User: How does this starting nanobody sit on its target, the protein component of bacterial ribonuclease P?

Target: MSPLSWPRSRRLLASSRFTACYEQGRKFYTRHFVLFVLSRVDAGEGLRLGLTVSRKVGRAVRRNRIRRVLREFFRLHQEDIDRPFDIVVVPKRNLDPKTVDLALVEQEFPPVLSRVLREAPAAAHHERP

Nanobody: ELQLVESGGGLVQAGGSLTVSCAASGFTFSLNKMHWSRQAPGKERELVATINIFLIIKYADTVKGRFTISRDNAKNTLYLQMNSLKPEDTAMYYCAREEPNPGGNLYWGQGTQVTVSG

In silico complex, binder last:
């Protein structure tokens, strides 16, 4: 049987959704990453993930490895995230791209995602003054 | 190597409160989904409460509003605060660990007895 899938419905695909996360979402910080989190009110179920790994982070091989590690973390834990969020993850300038592996992400992301899940209710976003 | 050791069980009067705890060792506690289950004599083991690595919590309907699961990742300890206890809460209470990957194995402690009288 194939491993746990990361279906198309879990991927943030449209540039307008990235823009919405940047402009309307809340920012959360790990040591080496920024997460822009926007609650959905009328979209599909569950988490959708967008990744912005700019050329400034490093060469294409390094950028693709960062993307792969981040997707792997979210794929492995997707059943434990039970909220309709759009999340865009962006590496901070202090990230050394050579150091990124699943262990790094597993150390940095759970505390921040715990706060995200606690603080971002399922209610409509315009209810949030 | 891997150990889950429950403690804090005992005899308590109906309407009373009790906290049980589970000391974990031999694995990275903070990266594992944890839960409490219970088994009354002659009955099947039932899930009581779960807490995942993101601190998302779920309760069985029979304990909702009365029980509180929590975890202290710095102390590698899982807790279950039980309030408004009823005789039907009498059971052996088990701590369990679920591996982080989907369909991961469950590992159980030896359990701690909670007896609610009255």
């Amino acid at each position: 049987m194939s491993p746990l899938s990361w279906p198309r419905s879990r991927r943030l695909l449209a540039s307008s959704r990235f823009t919405a996360c940047y402009e309307q979402g809340r920012k959360f910080y790990t040591r080496h990453f920024v997460l822009f989190v926007l609650s959905r009110v009328d979209a599909g179920e569950g988490l959708r993930l967008g990744l912005t790994v700019s050329r400034k982070v490093g060469r294409a091989v390094r950028r693709n490895r960062i993307r792969r590690v981040l997707r792997e973390f979210f794929r492995l834990h997707q059943e434990d995230i039970d909220r309709p969020f759009d999340i865009v993850v962006v590496p901070k300038r202090n990230l050394d791209p050579k150091t990124v592996d699943l262990a790094l992400v597993e150390q940095e992301f759970p505390p921040v995602l715990s706060r995200v899940l606690r603080e971002a209710p399922a209610a409509a976003h315009h209810e949030r003054p | 190597e891997l150990q889950l050791v429950e403690s804090g069980g005992g005899l308590v009067q109906a309407g009373g409160s009790l906290t049980v705890s589970c000391a974990a060792s031999g694995f990275t506690f903070s990266l594992n989904k944890m839960h409490w289950s219970r088994q009354a004599p002659g009955k099947e083991r039932e899930l009581v409460a779960t807490i995942n690595i993101f601190l998302i919590i779920k309760y069985a309907d029979t304990v909702k509003g009365r029980f509180t699961i929590s975890r202290d990742n710095a102390k590698n300890t899982l807790y279950l605060q039980m309030n408004s206890l009823k005789p039907e809460d009498t059971a052996m209470y088990y701590c369990a660990r679920e591996e982080p990957n989907p369909g991961g194995n469950l590992y159980w402690g030896q359990g701690t007895q909670v007896t609610v009288s009255g």

Expert: Every structure and effect on binding described here is computed, not measured. Numbering is sequential along each chain, with no antibody scheme.

CDR2 supplies most of the interface, against a largely helical patch. Its Phe54 nestles among target Phe73, His77, Asp80, Ile81, Pro110, Leu113 and Leu117, with a backbone hydrogen bond to Ser114. Binder Asn52 meets target Asp80, binder Ile53 meets target His77 and Pro110, and binder Ile56 meets target Leu117. CDR1's Leu31 rests on target Glu106, and CDR3's Pro102 on target Leu4.

User: The first round is P102R. What comes of replacing that proline against target Leu4?

Expert: It is predicted to be helpful, and this design becomes the current lead. Arg102 lies along target Ser2, Pro3 and Leu4 and hydrogen-bonds to the Ser2 backbone, while binder Pro100 gains contact with target His77. The longer side chain probably reaches more of the target's N-terminal loop.

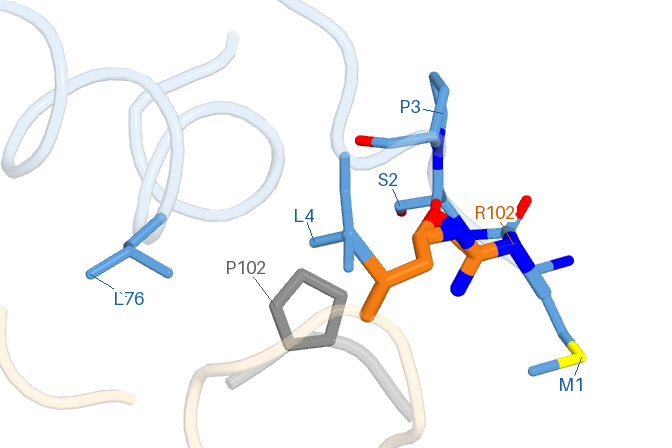
P102R, old side chain gray and new orange, with target Met1, Ser2, Pro3 and Leu4 in blue. Dashes in these pictures mark polar contacts in a single prediction; the text goes by what most predictions agree on, which may be fewer bonds.

User: What about P100W, at the CDR3 proline now touching target His77?

Expert: The calculation strongly disfavors it. No reliable pose emerges, so crowding by the bulky tryptophan is only a guess.

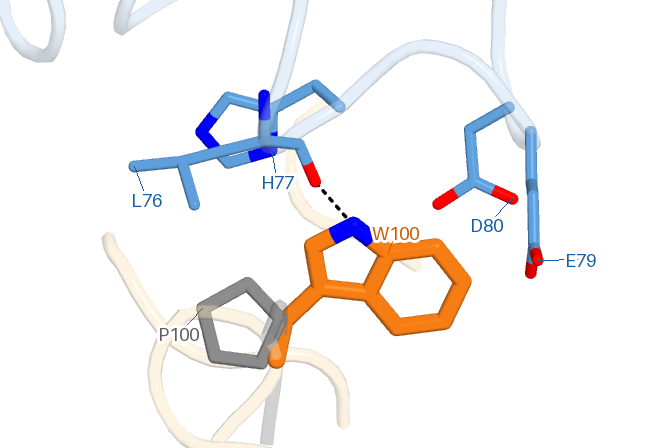
P100W beside target Leu76, His77, Glu79 and Asp80.

User: And N52Y/F54I/L55N in CDR2? Asn52 bonds to target Asp80's backbone, Phe54 fills the helical patch, and Leu55 grazes target Ser114.

Expert: Together they are predicted to be very harmful. The binder has no dependable placement, and the loss cannot be assigned to one replacement.

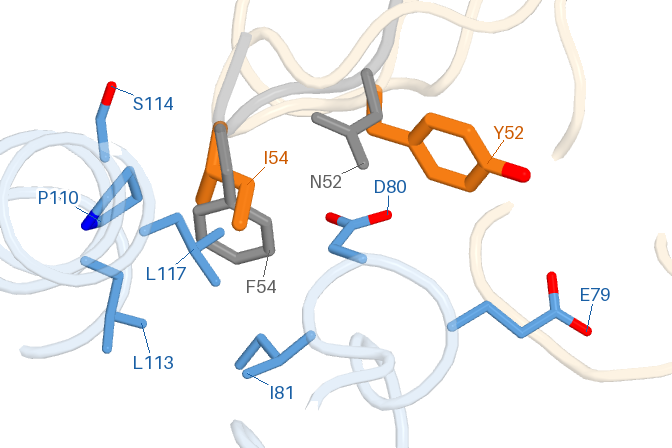
F54I and N52Y near target Asp80, Ile81, Pro110 and Leu113.

User: What does F54I do alone in that patch?

Expert: It is disfavored, though less severely. Ile54 keeps target Ile81, Pro110, Leu113 and the Ser114 bond, but loses Phe73, His77, Asp80 and Leu117. Binder Ile53 also leaves target Pro110, and binder Pro100 leaves target His77. Isoleucine seems too small to span the pocket.

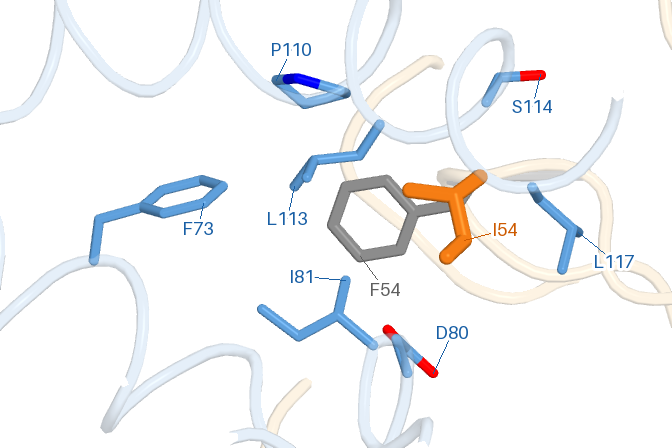
F54I among target Phe73, Ile81, Pro110, Leu113 and Leu117.

User: How does F54Y/N101G/R102D fare? Besides the pocket residue, it changes CDR3's Asn101, which brushes target Leu4 and Leu76, and Arg102 on the target's N-terminal loop.

Expert: This combination is strongly disfavored. With no trustworthy pose, contacts cannot explain why.

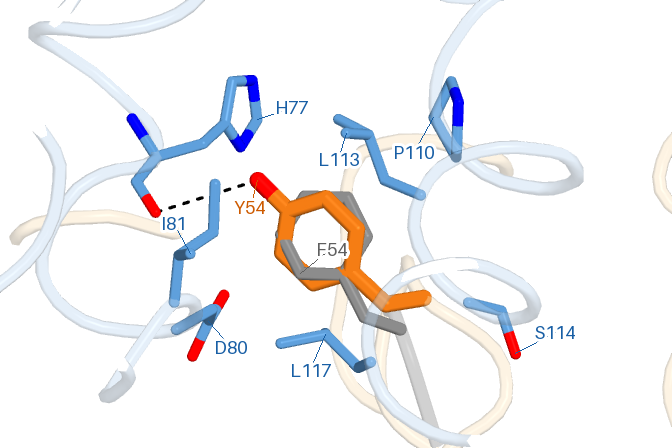
F54Y near target His77, Asp80, Ile81 and Leu113.

User: And N52M/F54Y/P100L, at the binder's contacts with target Asp80, the pocket and His77?

Expert: It too is predicted to be very harmful. The pose is uncertain, and the three effects cannot be separated.

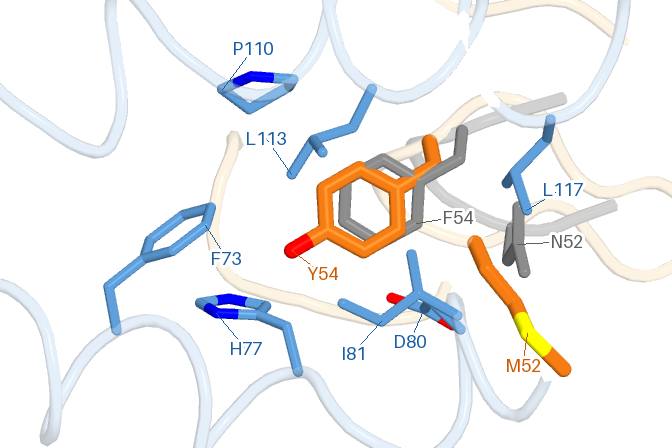
F54Y and N52M near target Phe73, His77, Asp80 and Ile81.

User: What about N101V, where asparagine only skims target Leu4 and Leu76?

Expert: The calculation disfavors it and settles on no clear pose. A branched side chain may restrict the loop's shape.

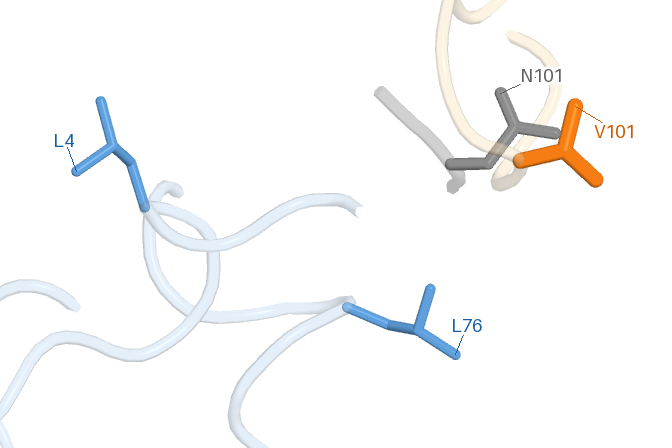
N101V beside target Leu4 and Leu76.

User: L31T/N52K/L55Q changes the residues facing target Glu106, Asp80 and Ser114, respectively. What happens?

Expert: The set is heavily disfavored. There is no convincing complex from which to read a cause.

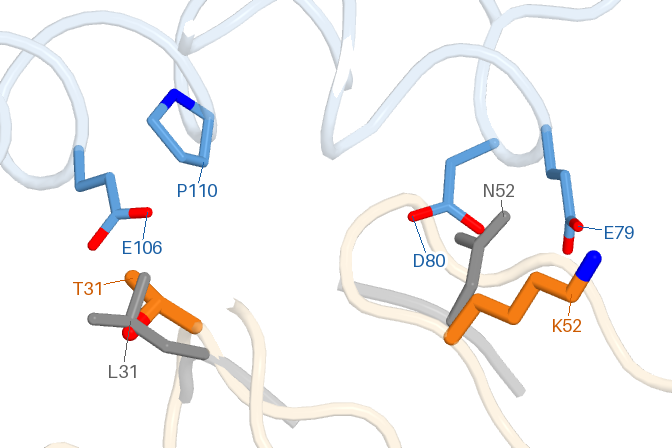
N52K and L31T with target Glu79, Asp80, Glu106 and Pro110.

User: And F54Y alone, adding a hydroxyl to the ring in the pocket?

Expert: That is predicted to be very harmful, leaving no reliable pose. The mostly nonpolar pocket may offer the hydroxyl neither room nor a partner. This replacement could by itself account for the losses in both earlier rounds containing it.

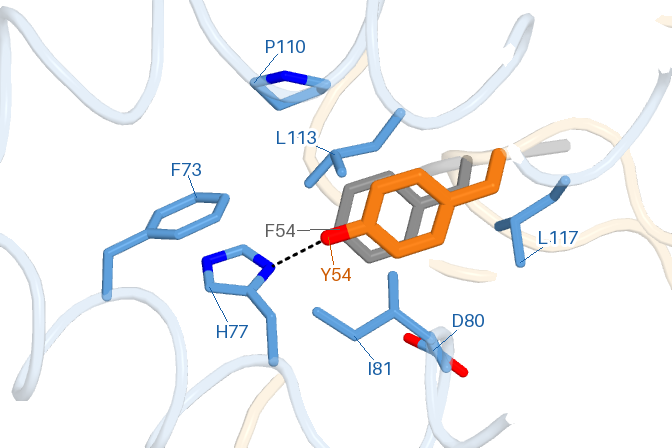
F54Y among target Phe73, His77, Ile81, Leu113 and Leu117.

User: In the current lead, CDR1's Lys33 forms a salt bridge with target Asp80. What does K33Y do?

Expert: The calculation strongly disfavors it, and the binder's placement becomes uncertain. Losing the positive charge opposite that aspartate is a likely cause.

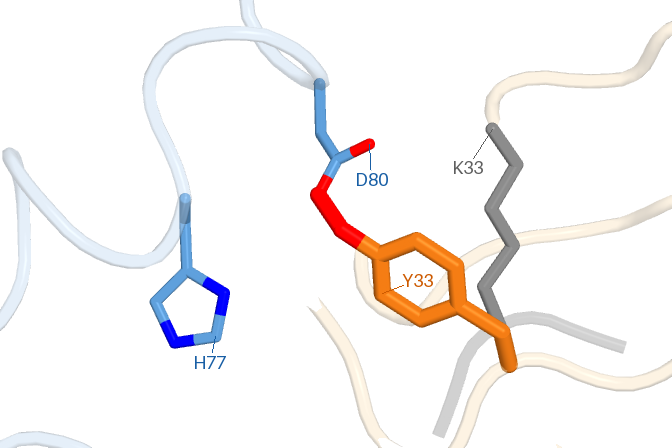
K33Y beside target His77 and Asp80.

User: How about L31W, where leucine rests on target Glu106?

Expert: It is predicted to be harmful. Tryptophan may be too large against this helix, though no dependable pose confirms that.

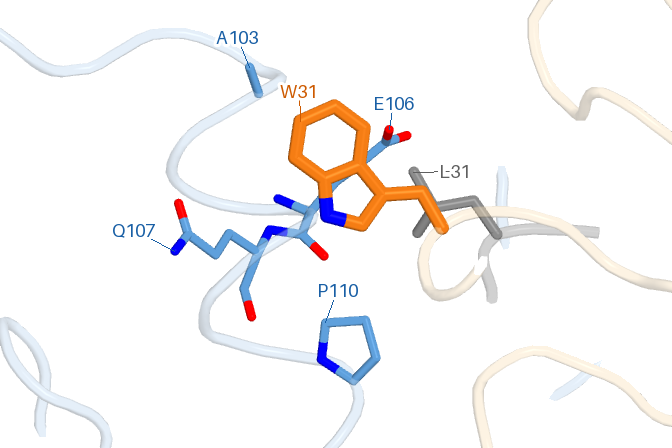
L31W near target Ala103, Glu106, Gln107 and Pro110.

User: And N101F, at that light contact with target Leu4 and Leu76?

Expert: It is disfavored. Phe101 presses against both leucines, but binder Lys33 loses its salt bridge, binder Ile53 loses target Pro110, and binder Pro100 loses target His77. Fitting the ring in apparently disturbs the wider interface.

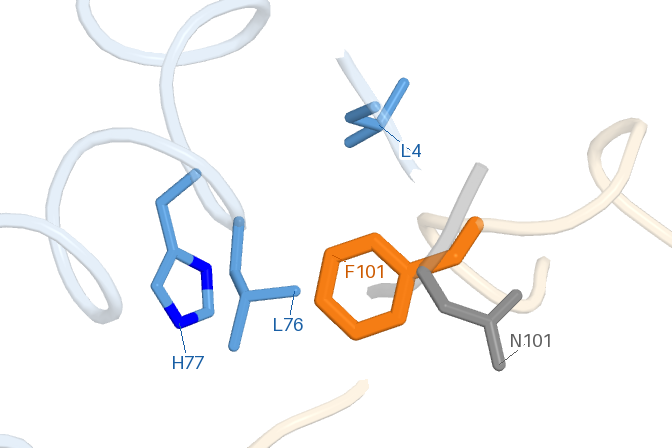
N101F with target Leu4, Leu76 and His77.

User: What if N101G removes the side chain near those leucines?

Expert: The calculation favors it, so it joins Arg102 in the current lead. Gly101 still hardly touches either leucine, so contacts do not explain the gain. Since valine and phenylalanine both do worse than asparagine, small size or backbone freedom may matter.

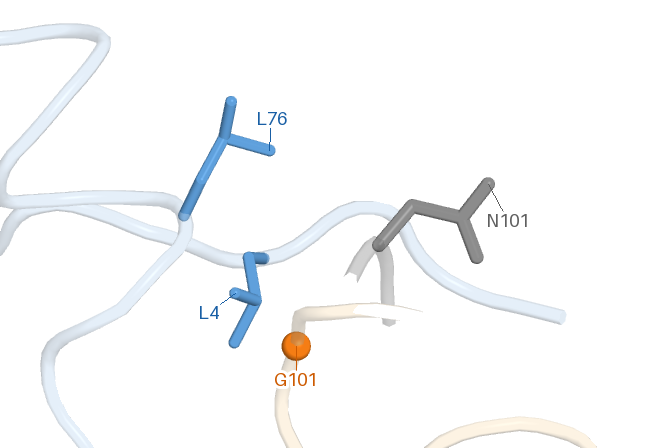
N101G beside target Leu4 and Leu76.

User: What about G101Q/R102Y/G103F? Gly101 skims those leucines, Arg102 now only grazes target Leu4, and Gly103 has no steady contact.

Expert: This round is predicted to be very harmful. Gln101 rests on target Leu76 and Tyr102 on target Met1, while Phe103 finds no lasting partner. Losing both glycines may cost CDR3 useful flexibility.

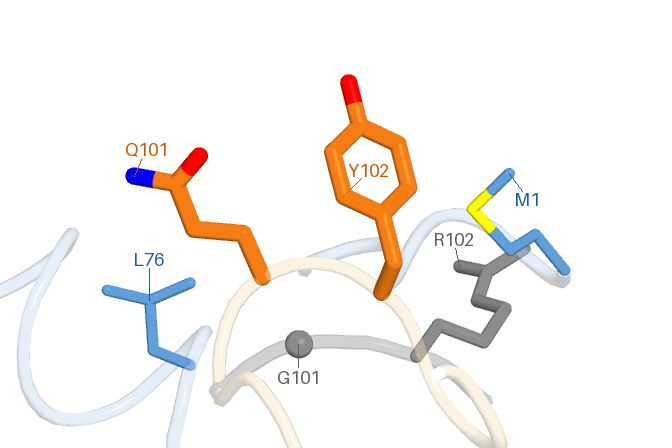
R102Y and G101Q near target Met1 and Leu76, with the old binder laid onto the new pose.

User: And I56V, trimming the CDR2 residue on target Leu117?

Expert: It is predicted to be helpful and is carried into the current lead. Val56 touches the same leucine, so the contacts leave the gain unexplained.

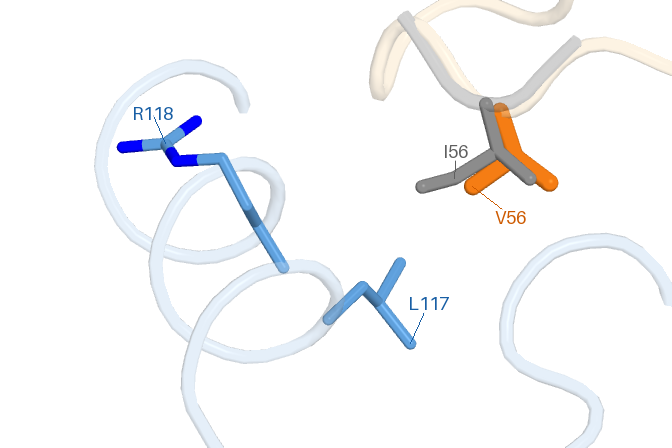
I56V beside target Leu117 and Arg118.

User: How does V56T/R102V/G103R compare? Val56 sits on target Leu117, Arg102 now just brushes target Pro3, and Gly103 still lacks a partner.

Expert: The calculation favors the set, making it the current lead. Arg103 forms a salt bridge with target Glu79, lies against Leu4 and makes a backbone-to-backbone hydrogen bond with Ser2. Binder Val102 meets target Met1, and binder Gly101 gains backbone bonds to target Leu4 and Leu76. Meanwhile, binder Thr56 only grazes target Leu117, and binder Asn52 loses its hydrogen bond. Better CDR3 anchoring plausibly outweighs those losses, though no single replacement can take the credit.

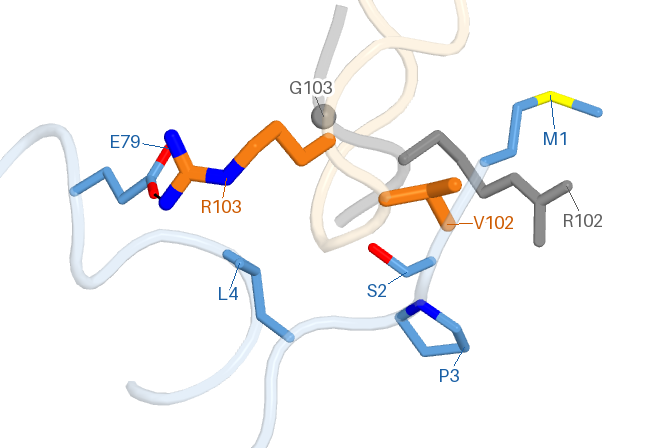
G103R and R102V with target Met1, Ser2, Pro3, Leu4 and Glu79.

User: What does T56V do to that faint contact with target Leu117?

Expert: It is predicted to be harmless, with essentially no change, so the current lead keeps Thr56. Valine restores the packing, which seems to matter little in this setting.

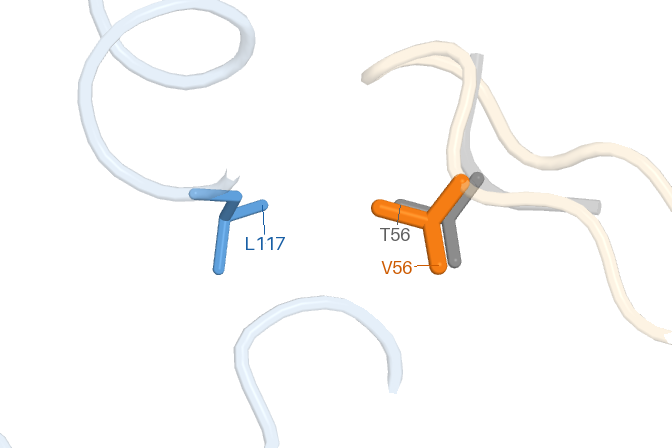
T56V beside target Leu117.

User: Which design ranks highest, and what does this target want from a binder?

Expert: The best carries I56T/N101G/P102V/G103R. It is strongly favored over the start, and its interface is confidently modelled.

Sequence: ELQLVESGGGLVQAGGSLTVSCAASGFTFSLNKMHWSRQAPGKERELVATINIFLTIKYADTVKGRFTISRDNAKNTLYLQMNSLKPEDTAMYYCAREEPGVRGNLYWGQGTQVTVSG

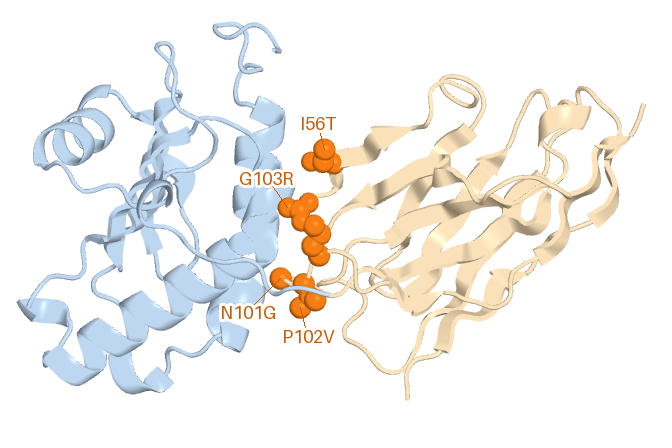
The whole final complex, target pale blue and binder pale orange, with side chains that differ from the start as orange spheres.

The predictions favor phenylalanine at binder position 54 to fill the helical pocket, and positive Lys33 opposite target Asp80. Binder Leu31, Asn52, Ile53 and Pro100 supply packing around them, while position 56 suits a compact valine or threonine. In CDR3, they favor glycine at 101 and, as part of a combination, Val102 on target Met1 with Arg103 reaching target Glu79, an acid that also lies near the binder's like-charged Glu98.

They disfavor tyrosine or isoleucine at binder position 54, tyrosine in place of the charge at 33, tryptophan at 31 or 100, and valine or phenylalanine at 101.